# Mutating a minibinder against an abortive infection protein-like domain

The target was the abortive infection protein-like C-terminal domain-containing protein from Gammaproteobacteria.

Target sequence: MANDNNFRLGLSTKAIAETDTAVHLLEQKERLESAIQSRDPSLSIDLSKAFLESVFKTIISDRIEEPNLRKEFFPLFRDVKDSLRFSENDDVSDKISRLAGSVVNVTNELRNKYGAASHGGDGYHQNPLRMEELEFVLSSVDGLAAFLYRKHRETLEPEKHFRIQYDDYPEFNDWLDGQFDGFSMHLSQSRTLELTASLVLFERDPSAYREMLIQYSGTEEEDDDDE

Starting binder: MIIEIKKIKIKNKRFLRIAKILLAPFIEDGEEIKDFSSEELSNIVDKLLNEGGEESRKIVNLESGYKLEVKIKKISEDEYEIELKIIR

In silico complex, binder last:
Amino acid sequence: MANDNNFRLGLSTKAIAETDTAVHLLEQKERLESAIQSRDPSLSIDLSKAFLESVFKTIISDRIEEPNLRKEFFPLFRDVKDSLRFSENDDVSDKISRLAGSVVNVTNELRNKYGAASHGGDGYHQNPLRMEELEFVLSSVDGLAAFLYRKHRETLEPEKHFRIQYDDYPEFNDWLDGQFDGFSMHLSQSRTLELTASLVLFERDPSAYREMLIQYSGTEEEDDDDE
Amino acid sequence: MIIEIKKIKIKNKRFLRIAKILLAPFIEDGEEIKDFSSEELSNIVDKLLNEGGEESRKIVNLESGYKLEVKIKKISEDEYEIELKIIR
Repeated sequence: MANDNNFRLGLSTKAIAETDTAVHLLEQKERLESAIQSRDPSLSIDLSKAFLESVFKTIISDRIEEPNLRKEFFPLFRDVKDSLRFSENDDVSDKISRLAGSVVNVTNELRNKYGAASHGGDGYHQNPLRMEELEFVLSSVDGLAAFLYRKHRETLEPEKHFRIQYDDYPEFNDWLDGQFDGFSMHLSQSRTLELTASLVLFERDPSAYREMLIQYSGTEEEDDDDE
Repeated sequence: MIIEIKKIKIKNKRFLRIAKILLAPFIEDGEEIKDFSSEELSNIVDKLLNEGGEESRKIVNLESGYKLEVKIKKISEDEYEIELKIIR
């Protein structure tokens, strides 16, 4: 019932829902859905690009050792294409890659021209981008994100190693510790080891640590407290 | 009667799932609460958050004879404090 009146990212939701290692993607998806439900085209296109970036970063951090998560939008997508086969058939893979590239390009152009971050003054001029037209683009973004993530999960070998080193990210570790103010794990007096939030997360759930690191890497041009 | 208290403040509600991961070792390494699991803690935290309000708590009677009190306090719109107490 509610789905008929509210646009949802149903394909992405289904693709992500079967893993507890994608909390950041679920949060980004929910932010985007909220913007769509508020009928705000500028925010919706901003967040659709951000959602795709999060998907790209998630994929490359699983597949590339020491990934560069600070790349621009198109180089991130290229890394996804280089690390993820879209099809075993070369012709099909090429055709799907061109479709994916078109969605990425259109999303970027609409965001650059009509996104909330591209506004320069008072908002009295009507945004020519209407939600009805944008919903087609958003459906395409949903389909692309779901396709990439499903293909990623289906072809990621469980025993392949990528290694994120805790000591390589001191600024992130300090930031993460600050998000859980006052946290310190103090085991019983006979076996005491004092651990910070960042170290506990790294040791107990490396995938969740990586998810937080990806989120952190996306805020470099914005204030630290937005996370 | 109180044997141990553990608190964690969470600066942003989007990190509540991470807070559950951070609290799991406290439960798993506690000899007084060995019959209680981190999954049960997660379920209690979720239930208390759904109840809402400024402060919510639940006391669980353990087979060991100890009690575990789980308390959630809403500090502000986005900030929460989770407190665990082991009580004899």

All structures and binding effects described here were computed, and none was tested experimentally.

## 1. Lys9Ile

Lys9Ile, in the binder's first strand, was predicted to stabilize the complex, and this candidate became the parent for further mutations. Both residues lay against target Asp181 and shared a backbone hydrogen bond with it, so the contacts did not explain the gain. Isoleucine's β-branched side chain may have favored the extended shape needed for that pairing.

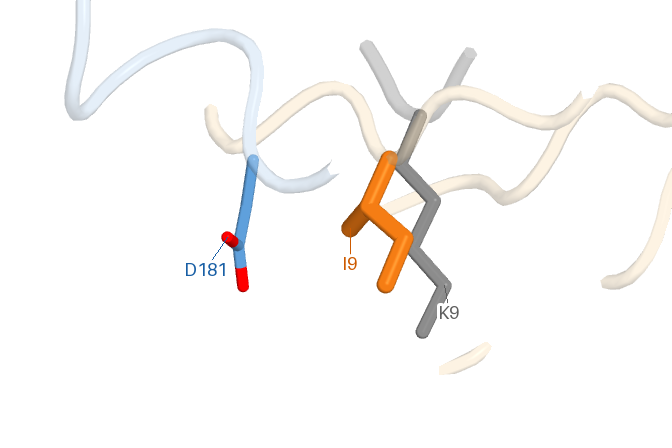
Lys9Ile beside target Asp181, with the old side chain gray, the new one orange and the target residue blue. Here and below, any dashes link polar atoms that lie close in one sampled model; the text follows the consensus of the predictions, so the two can differ.

## 2. Ile9Glu and Lys11Arg

Together, Ile9Glu and Lys11Arg were predicted to destabilize the complex and were dropped. Binder Glu9 kept the backbone bond but put a negative charge beside target Asp181, a plausible source of repulsion. In the binder's following loop, Arg11 preserved lysine's salt bridge to Asp181 and added a hydrogen bond to the backbone of target Gly178.

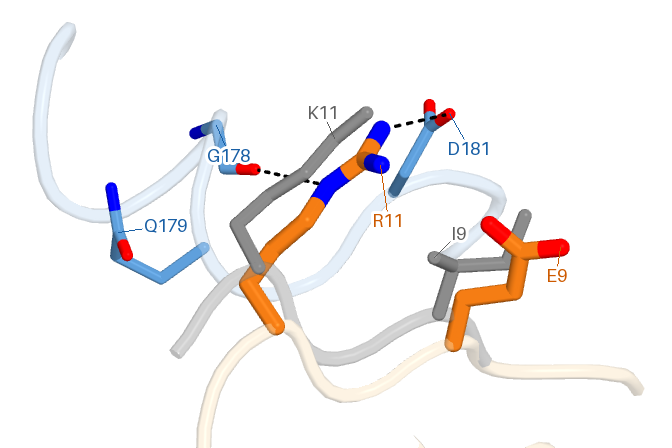
Ile9Glu and Lys11Arg with target Gly178, Gln179 and Asp181.

## 3. Ile9Glu and Ile21Thr

Pairing Ile9Glu with Ile21Thr lowered the predicted stability of the complex, so the parent stayed. Binder Glu9 had no lasting contact this time. In the binder's first helix, Ile21 had rested against target Leu201 and Asp205, whereas the smaller, more polar threonine only grazed target Arg204. Either loss could have contributed.

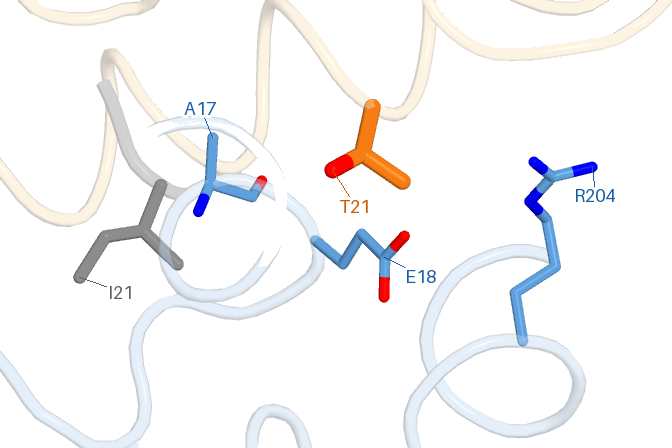
Ile21Thr with target Ala17, Glu18 and Arg204, the old binder overlaid on the new pose.

## 4. Gly30Val

Gly30Val left predicted stability essentially unchanged and was not kept. Neither glycine nor valine at this binder loop position made a persistent contact, so the added hydrophobic bulk apparently had nothing on the target to cover.

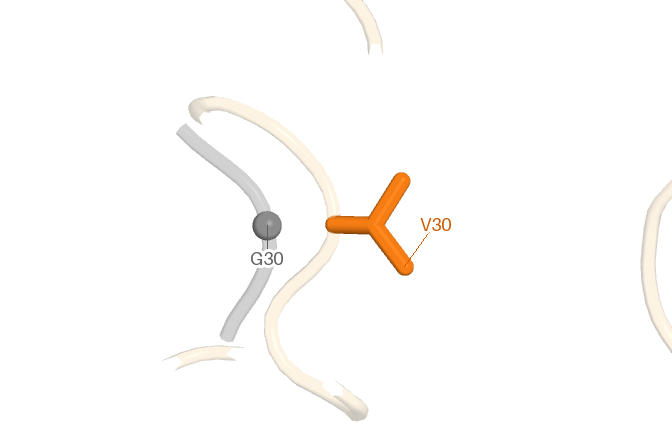
Gly30Val, with no target residue near enough to draw.

## 5. Lys6Gln and Ile10Leu

The strand mutations Lys6Gln and Ile10Leu were predicted to stabilize the complex, and both were carried forward. Binder Lys6 had lacked a steady partner, but glutamine hydrogen-bonded to the backbone of target Gly182. Binder Leu10 settled against target Phe180, which isoleucine had only brushed. These gains seemingly outweighed the loss of binder Lys11's contacts with target Gln179 and binder Glu28's salt bridge to target Arg204, though neither mutation was tried alone.

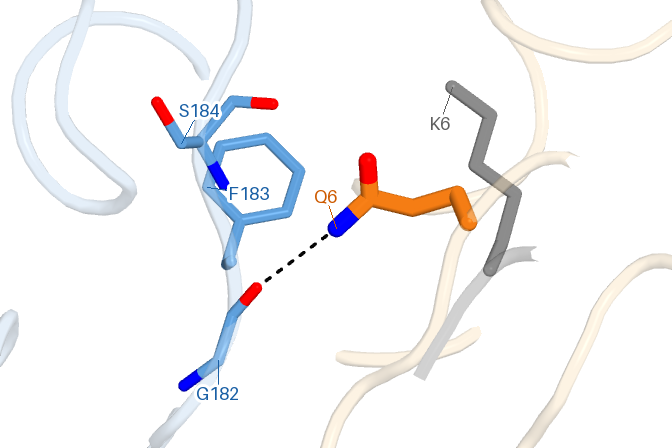
Lys6Gln with target Gly182, Phe183 and Ser184.

## 6. Phe15Ile and Ile18Leu

Phe15Ile with Ile18Leu was predicted to destabilize the complex severely, and the pair was discarded. From the loop before the helix, binder Phe15 had touched target Trp175, Gln179, Phe180 and Met212; isoleucine no longer reached Trp175. In the helix, binder Leu18 retained target Phe180, Leu201 and Met212 as partners. Lost aromatic packing was a likely cause, although leucine's different shape may also have mattered.

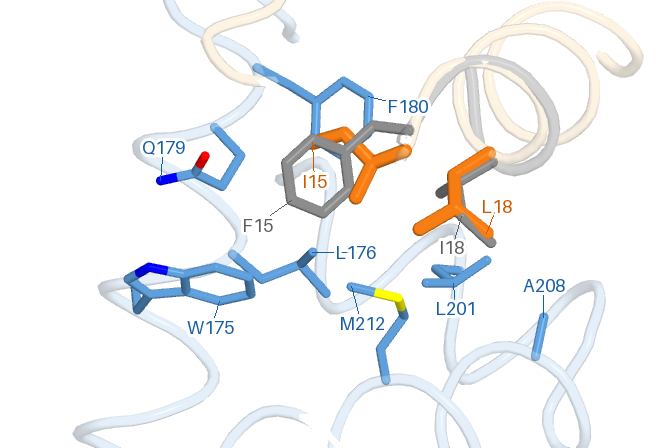
Phe15Ile and Ile18Leu among target residues including Trp175, Phe180, Leu201 and Met212.

## 7. Ala24His

The helix mutation Ala24His sharply reduced predicted stability and was rejected. Histidine made fuller contact with target Arg204 than alanine had, but binder Pro25 and Phe26 lost their respective contacts with target Met185 and Phe183. Binder Gln6 also lost its bond to target Gly182. The substitution may have disturbed how the helix sat on the target.

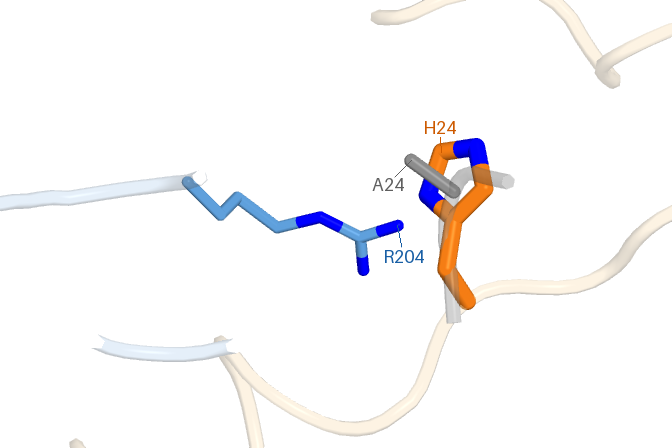
Ala24His next to target Arg204.

## 8. Ile21Asp

On its own, Ile21Asp was predicted to destabilize the complex greatly, leaving the parent in place. Aspartate gave up isoleucine's packing against target Leu201 and Asp205 and brought its negative charge close to that of Asp205. Binder Phe26 also came away from target Phe183 and Met185. Lost hydrophobic contact and charge repulsion probably acted together.

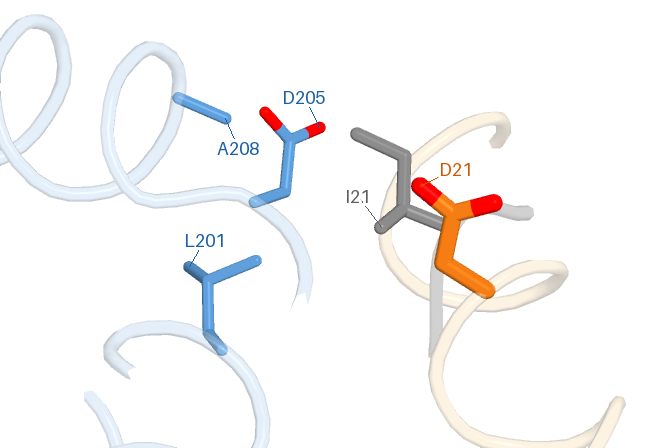
Ile21Asp with target Leu201, Asp205 and Ala208.

## 9. Leu22Met

Leu22Met brought a large predicted destabilization and was not retained. From the binder helix, Leu22 had nestled among target Phe180, Phe183, Ala197, Val200 and Leu201. The methionine candidate could not be placed reliably on the target, so its contacts were unknown. This hydrophobic patch may suit a compact, branched side chain better than a longer, flexible one.

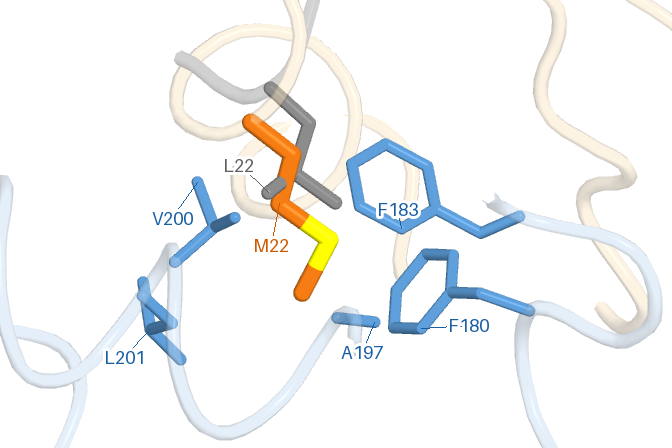
Leu22Met with target Phe180, Phe183, Ala197, Val200 and Leu201.

## 10. Lys7Leu and Ile9Leu

With Lys7Leu and Ile9Leu, the complex was predicted to be far less stable, and neither was kept. Binder position 7 only skimmed the target before and after. Binder Leu9 still touched target Asp181 but lost the backbone hydrogen bond to it. That fitted a preference for β-branching in this strand, although Lys7Leu could have shared the blame.

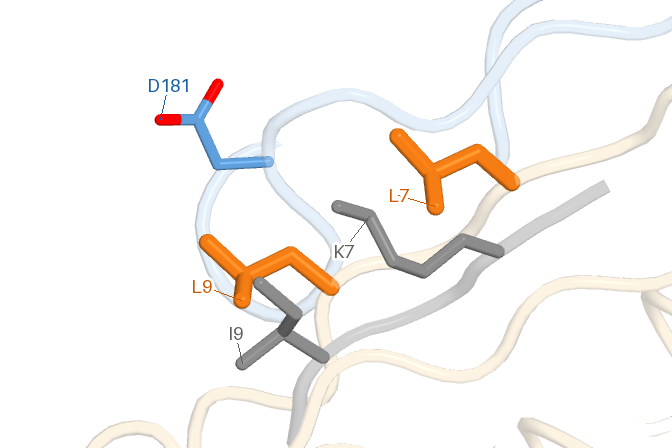
Lys7Leu and Ile9Leu with target Asp181.

## 11. Phe15Ile and Arg17Leu

Combining Phe15Ile with Arg17Leu was predicted to destabilize the complex strongly, so the parent stood. The candidate lacked both the aromatic ring that had met target Trp175 and the helix arginine that had formed a salt bridge with target Glu211. No trustworthy binding arrangement emerged, leaving the new contacts and each mutation's share unresolved.

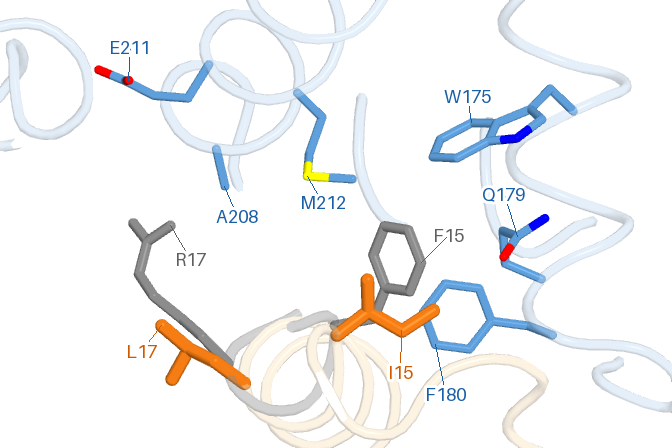
Phe15Ile and Arg17Leu with target residues including Trp175, Phe180, Glu211 and Met212.

## 12. Lys7Arg and Pro25Gln

Lys7Arg plus Pro25Gln made no appreciable difference to predicted stability and was set aside. Binder Arg7 stayed peripheral, like lysine. In the helix, binder Gln25 kept proline's contacts with target Met185 and Arg204, reached target Val200 and hydrogen-bonded to Arg204. Losses elsewhere, including binder Ile21's contact with target Leu201, may have cancelled those gains.

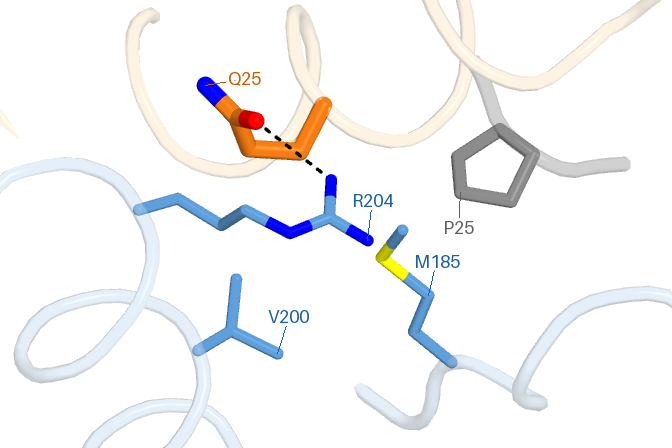
Pro25Gln with target Met185, Val200 and Arg204, the old binder overlaid on the new pose.

## 13. Arg17Gly and Ile21Asp

Arg17Gly and Ile21Asp caused a steep fall in predicted stability and were dropped. The binder lost Arg17's salt bridge to target Glu211 and Ile21's packing against target Leu201 and Asp205. Neither replacement found a steady partner, and the binder shifted on the target. Glycine may also have loosened the helix, but Ile21Asp had already been very costly alone.

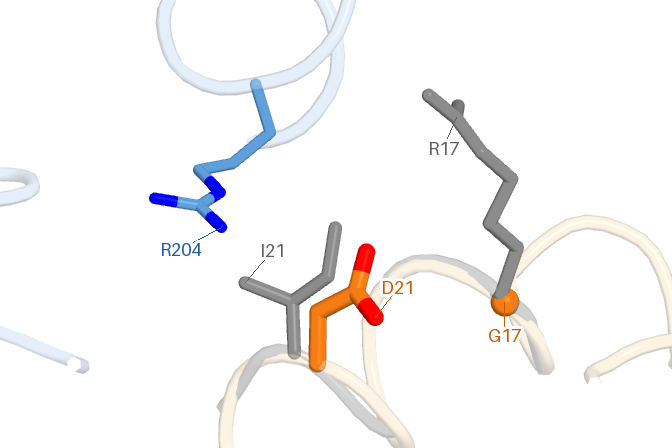
Arg17Gly and Ile21Asp with target Arg204, the old binder overlaid on the new pose.

## 14. Phe15Arg and Pro25Val

Phe15Arg with Pro25Val was predicted to destabilize the complex and was not adopted. Binder Arg15 still lay against target Trp175, Phe180 and Met212 and gained a salt bridge to target Glu221, while binder Val25 added contact with target Val200. However, the binder moved, and its Leu10 left target Phe180. The new contacts apparently did not compensate for the altered fit.

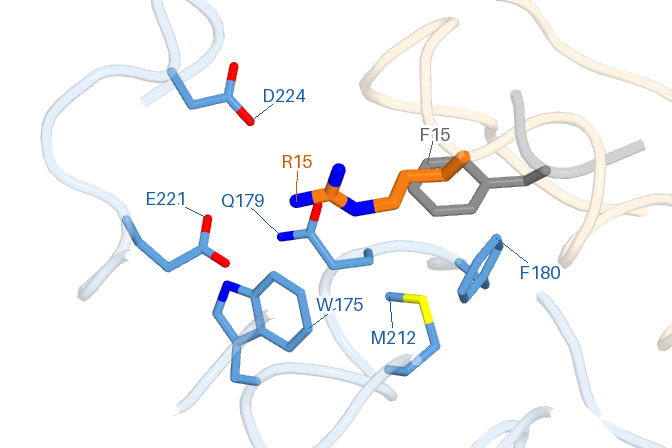
Phe15Arg with target residues including Trp175, Phe180, Met212 and Glu221.

## 15. Ala24Ser

Ala24Ser made the modeled complex much less stable, and alanine stayed. Both residues only grazed target Arg204, so direct contacts explained little. Neighboring binder Pro25, however, lost its packing against target Met185 and Arg204. Serine and histidine both favor helices less than alanine does, which might explain why each disturbed this region.

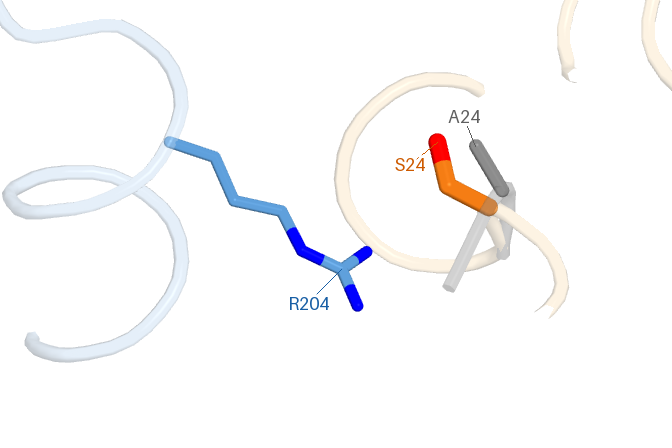
Ala24Ser beside target Arg204.

## 16. Ile9Leu and Leu10Ile

The swap of Ile9Leu and Leu10Ile was predicted to destabilize the complex and was discarded. Binder position 9 kept its backbone bond and packing with target Asp181, and position 10 still met target Phe180. The contacts therefore gave no clear explanation, though side-chain branching may have affected strand shape or closeness of fit.

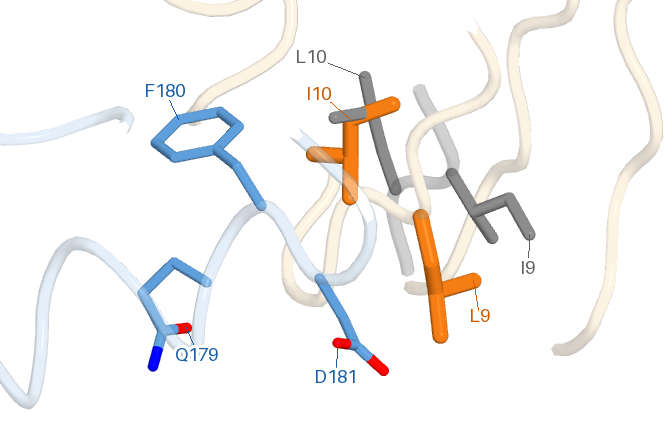
Ile9Leu and Leu10Ile with target Gln179, Phe180 and Asp181.

## 17. Ile8Met and Pro25Ala

Ile8Met and Pro25Ala were predicted to stabilize the complex, making this candidate the parent. Both binder positions kept their target partners: Phe180 and Phe183 for Met8, and Met185 and Arg204 for Ala25. Binder Gln6 switched its hydrogen bond from target Gly182 to the Ser184 backbone, and binder Lys11 regained its backbone bond with target Gln179, while binder Leu22 lost touch with target Leu201. Methionine may have adapted better to the aromatic rings, or alanine may have relieved proline's strain on the helix; the two could not be separated.

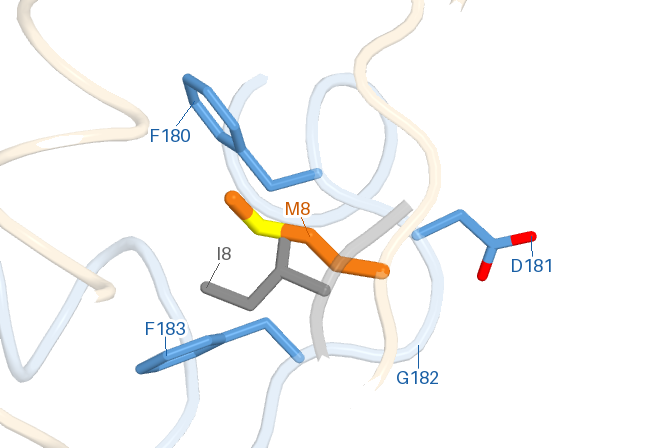
Ile8Met with target Phe180, Asp181, Gly182 and Phe183.

## 18. Ile5Ser and Val60Thr

Predicted stability was about the same after Ile5Ser and Val60Thr, so the parent was retained. These positions, in the binder's first and second strands, had no lasting target contact before or after, which probably explained their tolerance of polar side chains.

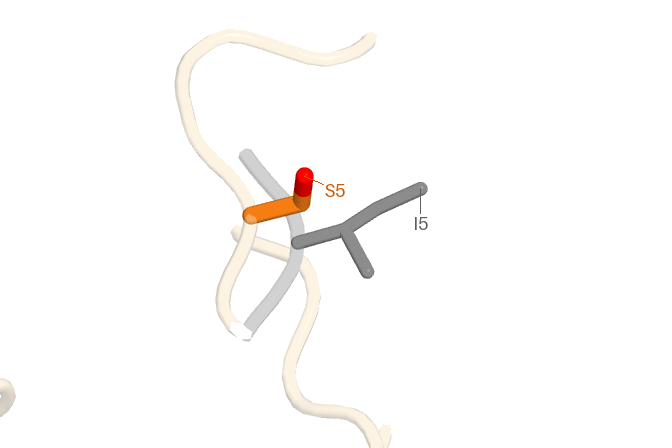
Ile5Ser, with no target residue close enough to show.

## The final design

Candidate 17 was the best overall: MIIEIQKMILKNKRFLRIAKILLAAFIEDGEEIKDFSSEELSNIVDKLLNEGGEESRKIVNLESGYKLEVKIKKISEDEYEIELKIIR

It carried Lys6Gln, Ile8Met, Lys9Ile, Ile10Leu and Pro25Ala. Its interface was modeled with confidence, and the complex was predicted to be far more stable than the starting one.

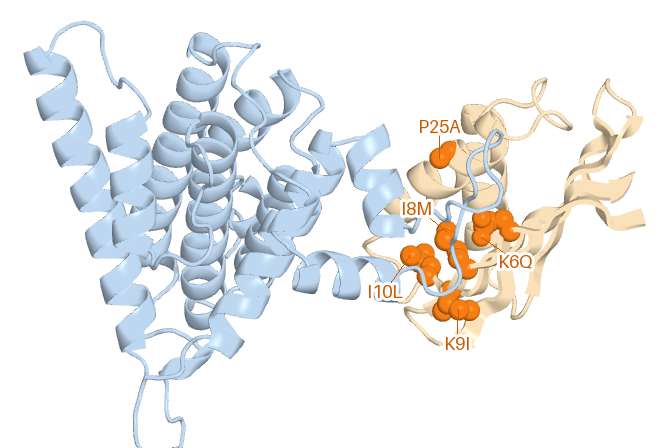
The whole final complex, with the target pale blue, the binder pale orange and side chains that differ from the start as orange spheres.

## What this target wants from a binder

The predictions favored hydrophobic coverage of target Phe180 and its neighbors by binder Met8, Leu10, Phe15, Ile18, Ala19 and Leu22. Shape appeared to matter as well as hydrophobicity: leucine far outperformed methionine at position 22, and every candidate lacking the aromatic Phe15 fared worse, though each carried a second mutation.

Along the binder's strand and loop, the favored arrangement had backbone bonds from Ile9 and Lys11 to target Asp181 and Gln179, with β-branched isoleucine at 9 and polar Gln6 reaching the target backbone. In the binder helix, it had hydrophobic Ile21 against target Leu201, positive Arg17 near target Glu211, and small, helix-friendly alanines at 24 and 25, with position 25 seemingly the more tolerant.

The predictions argued against acidic residues at binder positions 9 and 21, which faced target aspartates, and against histidine or serine at 24. An extra hydrogen bond or salt bridge did not ensure a predicted gain, particularly when existing hydrophobic packing was lost along the way.